# Reshaping a Minibinder for the Sulfur-Carrier Protein ThiS

Target, thiamine biosynthesis protein ThiS from Chloroflexota: MPITIIVNGEEKSLNSSCTVSDFLTGLGLGDRKAIAVALNGTVVPRDQYDCTSIGNEDTLEIVRAIGGGF

Starting binder, a minibinder and the first baseline: DIFRFLSDKFILEIDVQPGRVILYVILKDGKPIKSYDEVMKLIVEGVMLFKKGVKEDPKLRELLSNYDINNLEVRWDVEGNTLIVFIELQ

Computed backbone of the complex, before any changes:
């Protein structure tokens, strides 16, 4: 079933629900790196990307932290 | 220009400069920020409150009206209880 989600404030259509891990891989971000993700206002820890599903009308916030003090 | 917003756990101060924004995510309990996982959590929480502030404050919205603030790449540093997030505007 196709779904519609919001990613960083922009509407996006997907062919079906998927995990956060699968979604990031589809954006070319699967290898990364320093990324911070929230689903529907709640931070998704990196070790939960594979078990966290994205469904219809969900909202994602994704921030790339490309350099930092540690 | 400096703007301030509050959450339960931190104060967000937003310093809007020409072509860039600096976020200060200041933990209310005063405890030092020591782990990478905590930094990543605070980055996304700080960015979410920043975007909410842009929607809610007309002066902040006008200052940032010519920039894309949706898809952010950031650098960061930590000083004690404060996460400092550097955003170059596109």
């Amino acid at each position: 079933m196709p779904i519609t989600i919001i990613v960083n404030g922009e509407e996006k259509s997907l062919n079906s629900s998927c995990t956060v891990s699968d979604f990031l891989t589809g954006l070319g971000l699967g290898d990364r790196k320093a990324i911070a993700v929230a689903l529907n206002g709640t931070v998704v820890p990196r070790d939960q990307y594979d078990c966290t599903s994205i469904g219809n009308e969900d909202t994602l916030e994704i921030v790339r932290a490309i350099g930092g003090g540690f | 220009d400096i703007f301030r917003f509050l959450s339960d756990k931190f104060i967000l101060e937003i310093d809007v400069q020409p072509g860039r924004v600096i976020l200060y995510v200041i933990l209310k309990d005063g405890k030092p920020i020591k782990s990478y996982d905590e930094v990543m959590k605070l980055i996304v929480e700080g960015v979410m409150l920043f975007k909410k502030g842009v929607k809610e404050d007309p002066k902040l919205r006008e200052l940032l009206s010519n920039y894309d603030i949706n898809n952010l790449e950031v650098r960061w540093d930590v000083e004690g209880n404060t996460l400092i997030v550097f955003i170059e505007l596109q």

All structures and binding outcomes described here are computed; none has been measured.

## Step 1: Y36M + V39F

Both mutations fall on the binder's helix 1. Tyr36 lightly touches the target's Ala34 and Phe70, while Val39 rests firmly against Phe70.

With the starting design as the baseline, Y36M + V39F is predicted to lower affinity for the target. Neither Met36 nor Phe39 keeps a lasting contact, and the binder's Trp76 also loses its place against Phe70. Phe39 is bulkier than valine and may fit poorly beside Phe70, though the pair is tested only together. The baseline is unchanged.

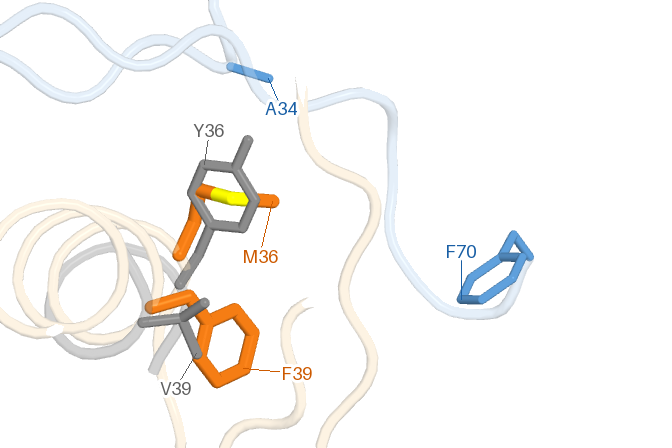
The old side chains are gray, the new ones from Y36M and V39F orange, and the target's Ala34 and Phe70 blue. Each close-up shows one of several predicted models, with close polar atoms joined by dashes; the description keeps to bonds found in a majority of the models.

## Step 2: I43S + N70E + N71D + L72K

Ile43, on helix 1, lies against the target's Val63. In the loop before strand 4, Asn70 grazes Asn8, Glu10 and Glu61, and Asn71 hydrogen-bonds to Asn8. Leu72 begins the strand with a backbone-to-backbone hydrogen bond to Arg64.

The binder is altered by all four mutations, and its predicted grip on the target is thereby loosened. Asp71 keeps the bond to Asn8 and gains a salt bridge with Arg64, but the binder's Glu73 loses its own salt bridge there. Ser43 makes only slight contact, and the backbone bond at 72 disappears. Glu70 sits near the target's Glu61, where like charges probably repel. The baseline stands.

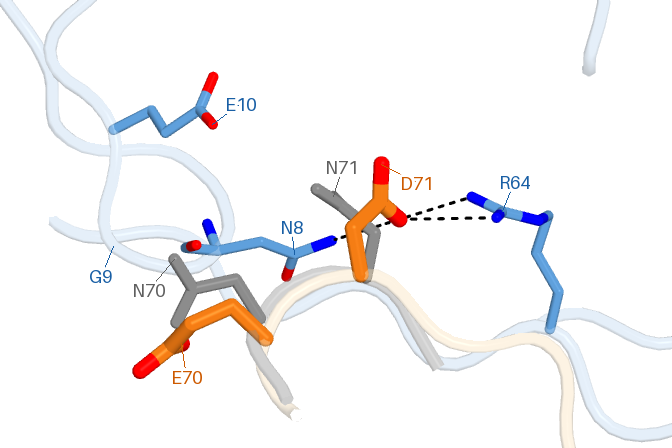
N70E and N71D are shown near the target's Asn8, Gly9, Glu10 and Arg64.

## Step 3: M48E + L72M

Met48, on helix 1, lies against the target's Ala38, Gly41 and Glu61. Leu72 provides the backbone hydrogen bond to Arg64.

The M48E + L72M variant is predicted to engage the target far less strongly than the baseline does. Glu48 only brushes the three residues that Met48 covered, and Met72 lightly touches Val63 and Arg64 without the backbone bond. A likely factor is the negative charge of Glu48 close to the target's Glu61, but L72M may share the blame. Neither mutation is kept.

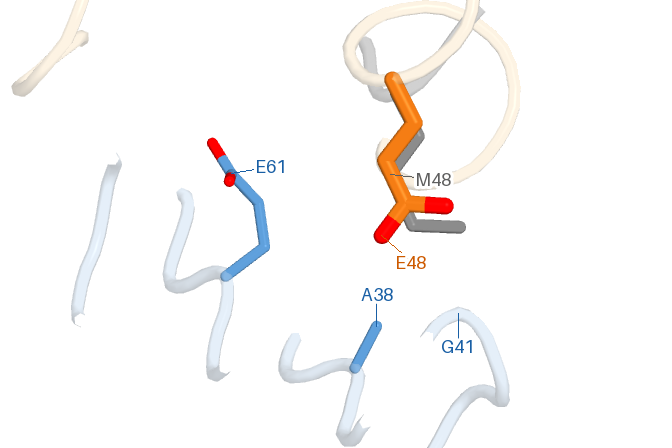
M48E is shown against the target's Ala38, Gly41 and Glu61.

## Step 4: K34R + V44I

Lys34, in the loop before helix 1, lightly touches the target's Phe70. Val44, on the helix, sits among Ala36, Ala38, Val43 and Glu61.

With K34R + V44I in place, the binder is predicted to outbind the baseline. Arg34 touches Phe70 as lightly as lysine did. Ile44 stays against Ala36, Val43 and Glu61, and exchanges Ala38 for Val63. The larger oily side chain probably fills this site better, although K34R came with it. Both mutations carry forward into the new baseline.

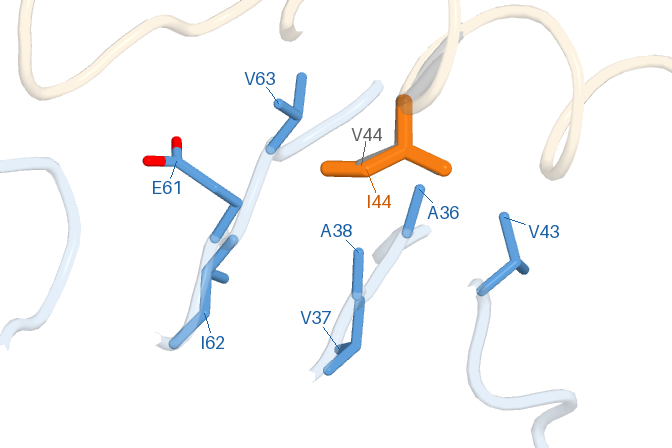
V44I is shown among the target's Ala36, Val37, Ala38, Val43, Glu61, Ile62 and Val63.

## Step 5: R34N + I44W + N70H + E73K

Arg34 grazes the target's Phe70, and Ile44 fills the site around Ala36, Val43, Glu61 and Val63. Asn70 lightly meets Asn8 and Glu10. Glu73, on strand 4, lies against Arg64 and Ile66 and forms a salt bridge with Arg64.

For this combination, predicted binding to the target is much lower. The model cannot place the altered binder reliably, so there are no new contacts to interpret. Trp44 may simply be too bulky for the site that isoleucine fills, but the four mutations cannot be separated. The Step 4 design remains the baseline.

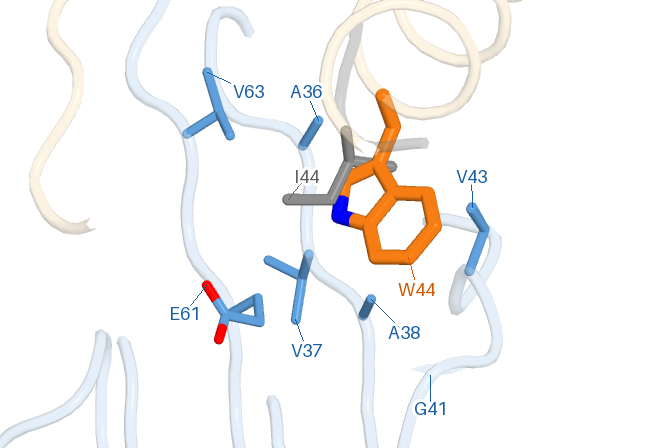
I44W is shown with the target's Ala36, Val37, Ala38, Gly41, Val43, Glu61 and Val63.

## Step 6: M40R + K41V + E73D + V74R

On helix 1, Met40 covers the target's Ala65 and Lys41 lies along Val43. On strand 4, Glu73 pairs with Arg64, while Val74 meets Val63 and Ala65 and makes backbone hydrogen bonds to Arg64 and Ile66.

This combination appears to have no real effect on predicted binding to the target. Arg40 hydrogen-bonds to the backbone of Lys33 and Ile35 and rests on Ala34, despite lying near the like-charged Arg46. Val41 touches Val43 only lightly. Asp73 keeps the salt bridge, and Arg74 keeps both backbone bonds and its contact with Val63. Arg40's new bonds may offset contacts lost elsewhere. The baseline does not change.

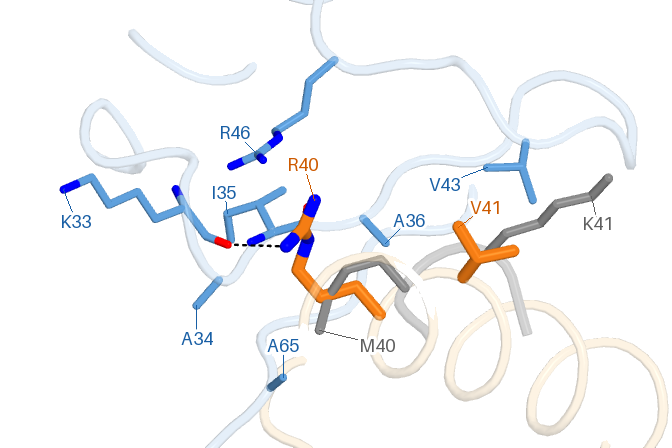
M40R and K41V are shown near the target's Lys33, Ala34, Ile35, Ala36, Val43, Arg46 and Ala65.

## Step 7: S35A + V74D + R75Q + W76Y

Ser35 grazes the target's Phe70. Val74 meets Val63 and Ala65 and bonds through its backbone to Arg64 and Ile66. Arg75 lies on Gly67. Trp76 spans Gly68, Gly69 and Phe70, with backbone bonds to Gly67 and Gly69.

Against the baseline, the four mutations are predicted to lower affinity for the target by a large margin. Ala35 loses its slight contact, Asp74 retains only the backbone bond to Ile66, and Gln75 shifts to Ile66. Tyr76 reaches Ala65 but loses its glycine contacts and backbone bonds. Tyrosine is smaller than tryptophan and probably covers this edge less well, though it is not tested alone. None of the four is adopted.

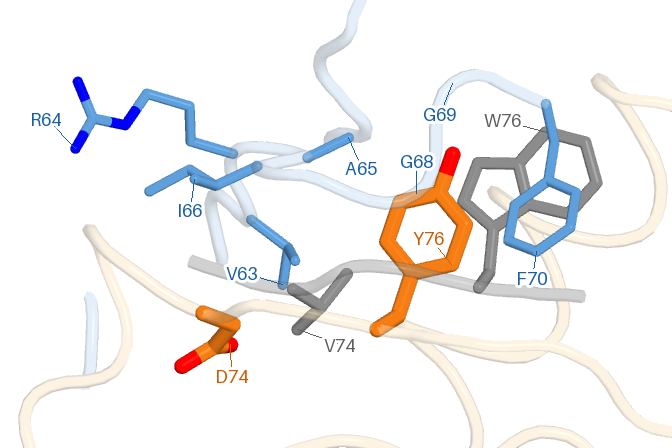
V74D and W76Y are shown beside the target's Val63, Arg64, Ala65, Ile66, Gly68, Gly69 and Phe70.

## Step 8: S35N + I44S + E45R + M48P

Ser35 is at the edge of the target's Phe70. Along helix 1, Ile44 fills the site around Ala36, Val43, Glu61 and Val63, Glu45 lies against Val43, and Met48 covers Ala38, Gly41 and Glu61.

The binder is altered by all four mutations, and its predicted grip is thereby greatly loosened. Asn35 is still peripheral, Ser44 retains only Ala36, Arg45 barely reaches Val43, and Pro48 keeps only Glu61. Small, polar Ser44 probably leaves an oily site poorly filled, but the other changes could also contribute. The baseline stays put.

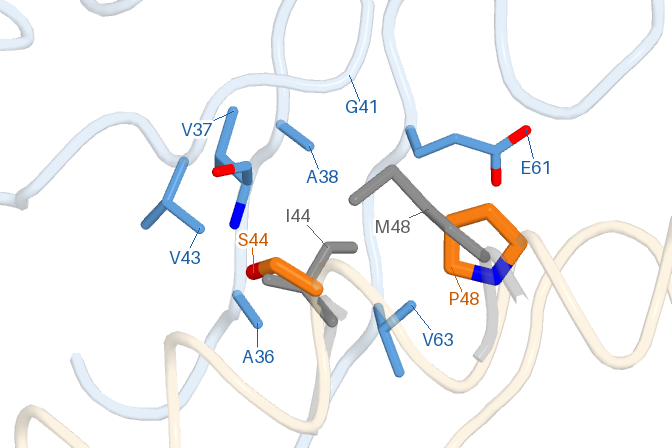
I44S and M48P are shown near the target's Ala36, Val37, Ala38, Gly41, Val43, Glu61 and Val63.

## Step 9: I43V + I44E + N70D + L72V

Ile43 rests on the target's Val63, and its neighbor Ile44 occupies the site between Ala36, Val43, Glu61 and Val63. Asn70 grazes Asn8 and Glu10, and Leu72 bonds through its backbone to Arg64.

The four-mutation variant is predicted to engage the target far less strongly than the baseline does. Val43 and Val72 make only light contacts, and the backbone bond at 72 is gone. Asp70 still grazes Asn8. Glu44 touches much of its old site and even hydrogen-bonds to the backbone of Ala38. Contact alone is evidently not enough: its negative charge lies against the target's Glu61, a likely penalty. The baseline is retained.

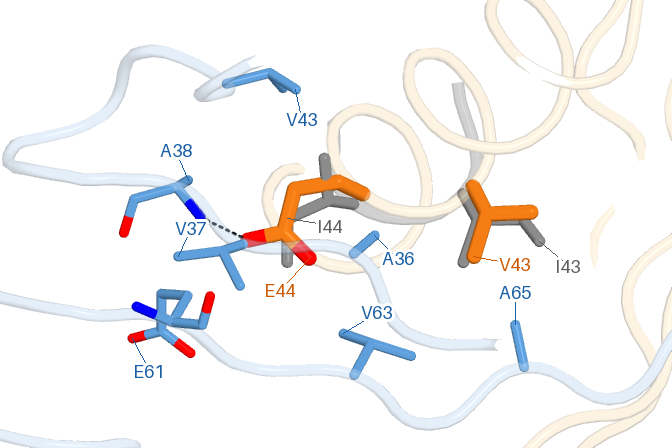
I43V and I44E are shown with the target's Ala36, Val37, Ala38, Val43, Glu61, Val63 and Ala65.

## Step 10: E45Q + N71D

Glu45, on helix 1, lies against the target's Val43. Asn71, in the loop before strand 4, hydrogen-bonds to Asn8.

With E45Q + N71D in place, the binder is predicted to match the baseline. Gln45 still covers Val43, as might be expected from a side chain so close in size to glutamate. Asp71 gives up the bond to Asn8 and forms a salt bridge with Arg64, while the binder's Met40 loses its contact with Ala65. With no predicted gain, neither mutation is carried forward.

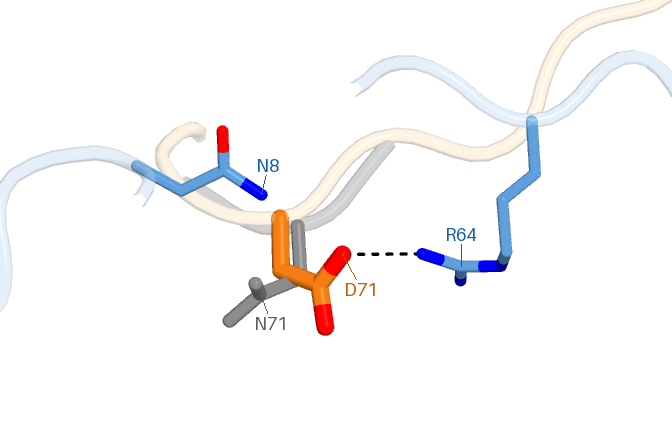
N71D is shown between the target's Asn8 and Arg64.

## Step 11: M40T + E73Q

Met40 covers the target's Ala65 from helix 1. Glu73, on strand 4, lies against Arg64 and Ile66 and holds Arg64 in a salt bridge.

For M40T + E73Q, predicted binding to the target is much lower. Thr40 is reduced to a slight touch on Ala36. Gln73 still lies against both residues and hydrogen-bonds to Arg64, but it has no charge with which to form a salt bridge. That missing charge is a plausible cause, since Asp73 kept the bridge in Step 6, yet M40T may matter too. The baseline is untouched.

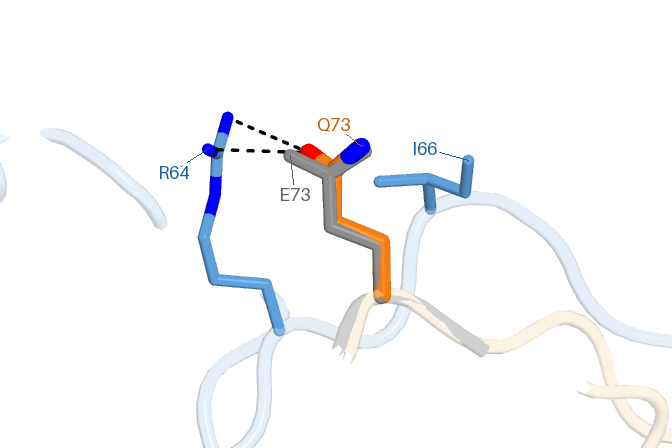
E73Q is shown against the target's Arg64 and Ile66.

## Step 12: I2R + D77R

Ile2, on the binder's first strand, has no lasting contact with the target. Asp77, near the end of strand 4, grazes Gly69.

I2R + D77R appears to improve predicted binding to the target. The local contacts do not explain this: Arg2 still makes none that last, and Arg77 grazes Gly69 just as aspartate did. The target has more acidic than basic residues, so added positive charge on the binder may help at a distance. Both arginines join the baseline.

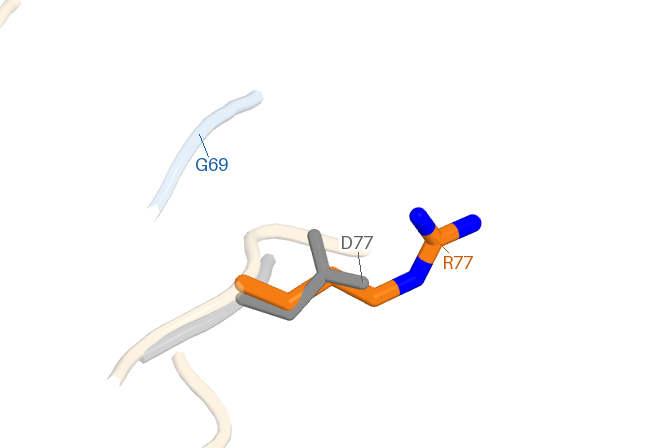
D77R is shown beside the target's Gly69.

## Step 13: Y36P + I43V + I44R + V74A

In the current baseline, Tyr36 hydrogen-bonds to the backbone of the target's Lys33. Ile43 lies on Val63, and Ile44 fills the site around Ala36, Val43, Glu61 and Val63. Val74 meets Val63 and Ala65 and makes backbone bonds to Arg64 and Ile66.

Relative to that baseline, the combination is predicted to lower affinity for the target sharply. The altered binder has no reliable modelled placement, so its new contacts cannot be described. Arg44 would put a charge into a mostly oily site, one plausible problem among four simultaneous changes. The Step 12 design remains the baseline.

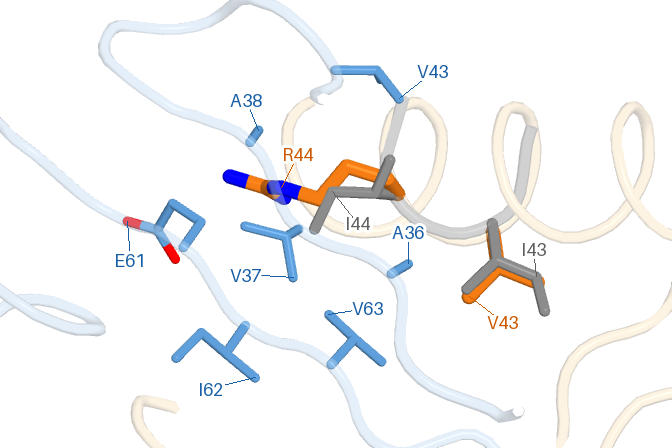
I43V and I44R are shown near the target's Ala36, Val37, Ala38, Val43, Glu61, Ile62 and Val63.

## Step 14: Y36W + M40I + M48I + E73D

Tyr36 bonds to the backbone of the target's Lys33. Met40 spans Ala34, Ile35, Ala36 and Ala65, and Met48 covers Ala38, Gly41 and Glu61. Glu73 pairs with Arg64 and lies against Ile66.

The binder is altered at four positions, yet its predicted grip on the target is kept about as it was. Trp36 trades the hydrogen bond for contact with Ala34. Ile40 narrows to Ala36 and Ile48 to Glu61, while Asp73 preserves every contact of Glu73. The helix replacements remain largely oily, which may be why the losses are tolerated. The baseline is not replaced.

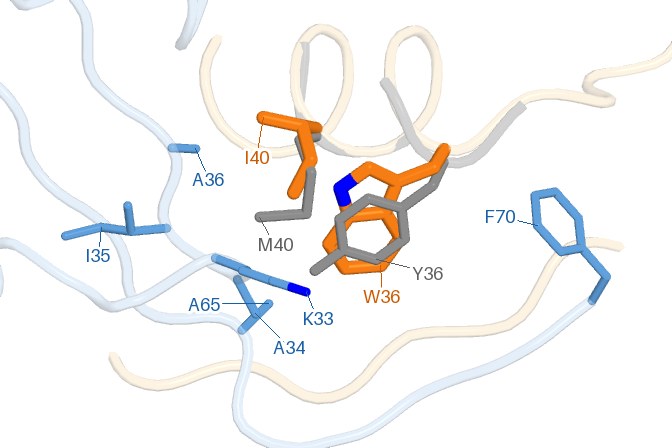
Y36W and M40I are shown near the target's Lys33, Ala34, Ile35, Ala36, Ala65 and Phe70.

## Step 15: I11E + P32E + E73I + W76Y

Ile11 and Pro32 have no lasting contact with the target. Glu73 forms the salt bridge with Arg64, and Trp76 covers Gly68, Gly69 and Phe70 while its backbone bonds to Gly67 and Gly69.

This variant is predicted to engage the target less strongly than the baseline does. Glu11 and Glu32 remain out of contact. Ile73 still lies against Arg64 and Ile66, but it cannot pair with the arginine's charge, a likely cost. Tyr76 settles on Ala65 and Gly68 and again loses both backbone bonds. The mutations are not separated, and none is retained.

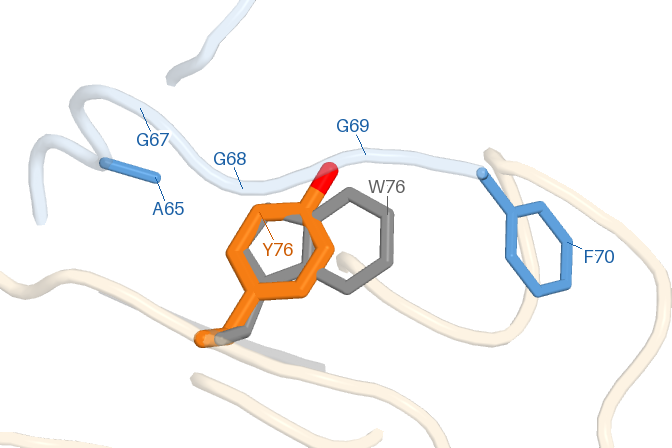
W76Y is shown along the target's Ala65, Gly67, Gly68, Gly69 and Phe70.

## Step 16: Y36F + I44M + N71D + R75I

Tyr36 bonds to the backbone of the target's Lys33, and Ile44 meets Ala36, Val43, Glu61 and Val63. Asn71 hydrogen-bonds to Asn8, and Arg75 lies against Ile66 and Gly67.

With these mutations in place, the binder is predicted to outbind the baseline. Phe36 exchanges the hydrogen bond for contact with Lys33 and Ala34. Met44 keeps its old contacts and adds Val37, Ala38 and Ile62. Asp71 and Ile75 preserve the contacts of the residues they replace, while the binder's Met48 moves off Glu61. Long, flexible Met44 may use the oily site more fully, but no single mutation can claim the gain. All four enter the new baseline.

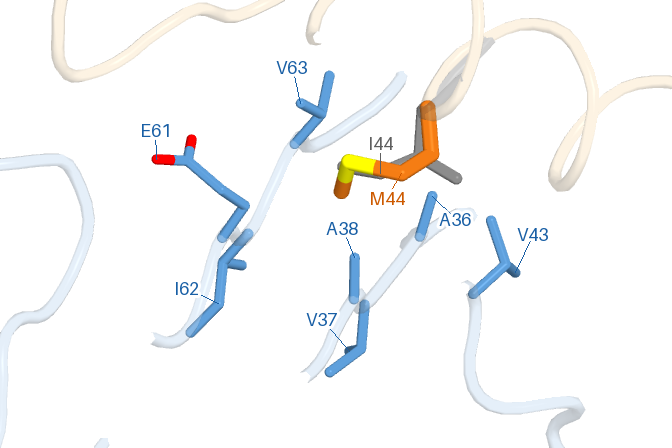
I44M is shown among the target's Ala36, Val37, Ala38, Val43, Glu61, Ile62 and Val63.

## Step 17: R34V + S35L + K41M + K51R

Arg34 and Ser35 graze the target's Phe70. On helix 1, Lys41 lies against Val43, and Lys51 forms a salt bridge with Glu61.

For this combination, predicted binding to the target is steady. Val34 and Leu35 still only graze Phe70. Met41 keeps Val43 and adds Pro45, and the binder's Met48 regains Glu61. Arg51 maintains the salt bridge, as expected from another positively charged side chain. The extra contacts bring no clear predicted gain, so the baseline stays as it is.

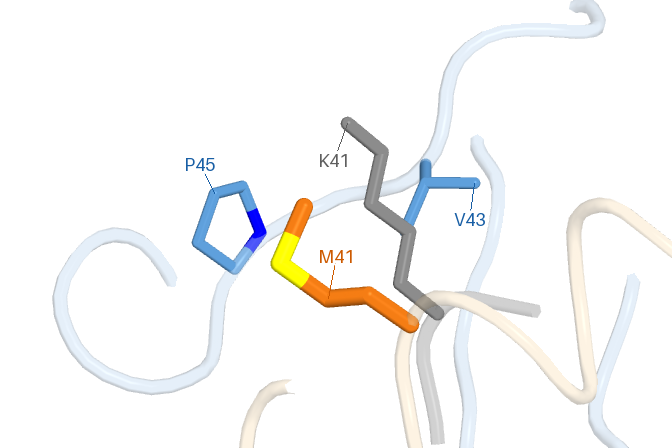
K41M is shown against the target's Val43 and Pro45.

## The Best Design

The best design is the one reached in Step 16, and it is predicted to bind far more strongly than the starting binder. It carries I2R, K34R, Y36F, V44M, N71D, R75I and D77R.

Final binder: DRFRFLSDKFILEIDVQPGRVILYVILKDGKPIRSFDEVMKLIMEGVMLFKKGVKEDPKLRELLSNYDINDLEVIWRVEGNTLIVFIELQ

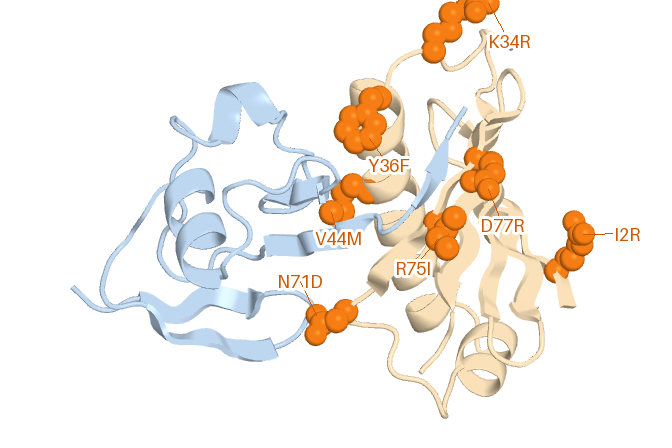
The final complex has the target in pale blue and the binder in pale orange, with side chains that differ from the start as orange spheres.

## What This Target Wants from a Binder

The predictions favor a helix with an oily face and a strand that pairs with the target's edge. Position 44 is central to the helix. Isoleucine and methionine appear in improved designs, whereas tryptophan, serine, glutamate and arginine all appear in much weaker ones. Aim for a medium-sized, uncharged, oily side chain among the target's Ala36, Val43 and Val63.

Nearby, keep Ile43 against Val63, and keep position 48 oily and free of negative charge near Glu61. Position 40 tolerates methionine, isoleucine or arginine, but threonine accompanies a large predicted loss. At 36, phenylalanine and tryptophan are acceptable, while proline is a poor prospect within a helix. A positive residue at 51 suits the target's Glu61.

On the strand, position 73 favors an acid opposite the target's Arg64: aspartate holds steady, while lysine, glutamine and isoleucine accompany losses. Retain Trp76 along the glycine-rich edge, and Leu72, whose replacements all coincide with a lost backbone bond and weaker predicted binding. Position 71 accepts asparagine or aspartate. Positive charge at 2 and 77 also seems favorable, for reasons the contacts do not show.

Most mutations were tested in groups, so these are preferences to test, not isolated effects.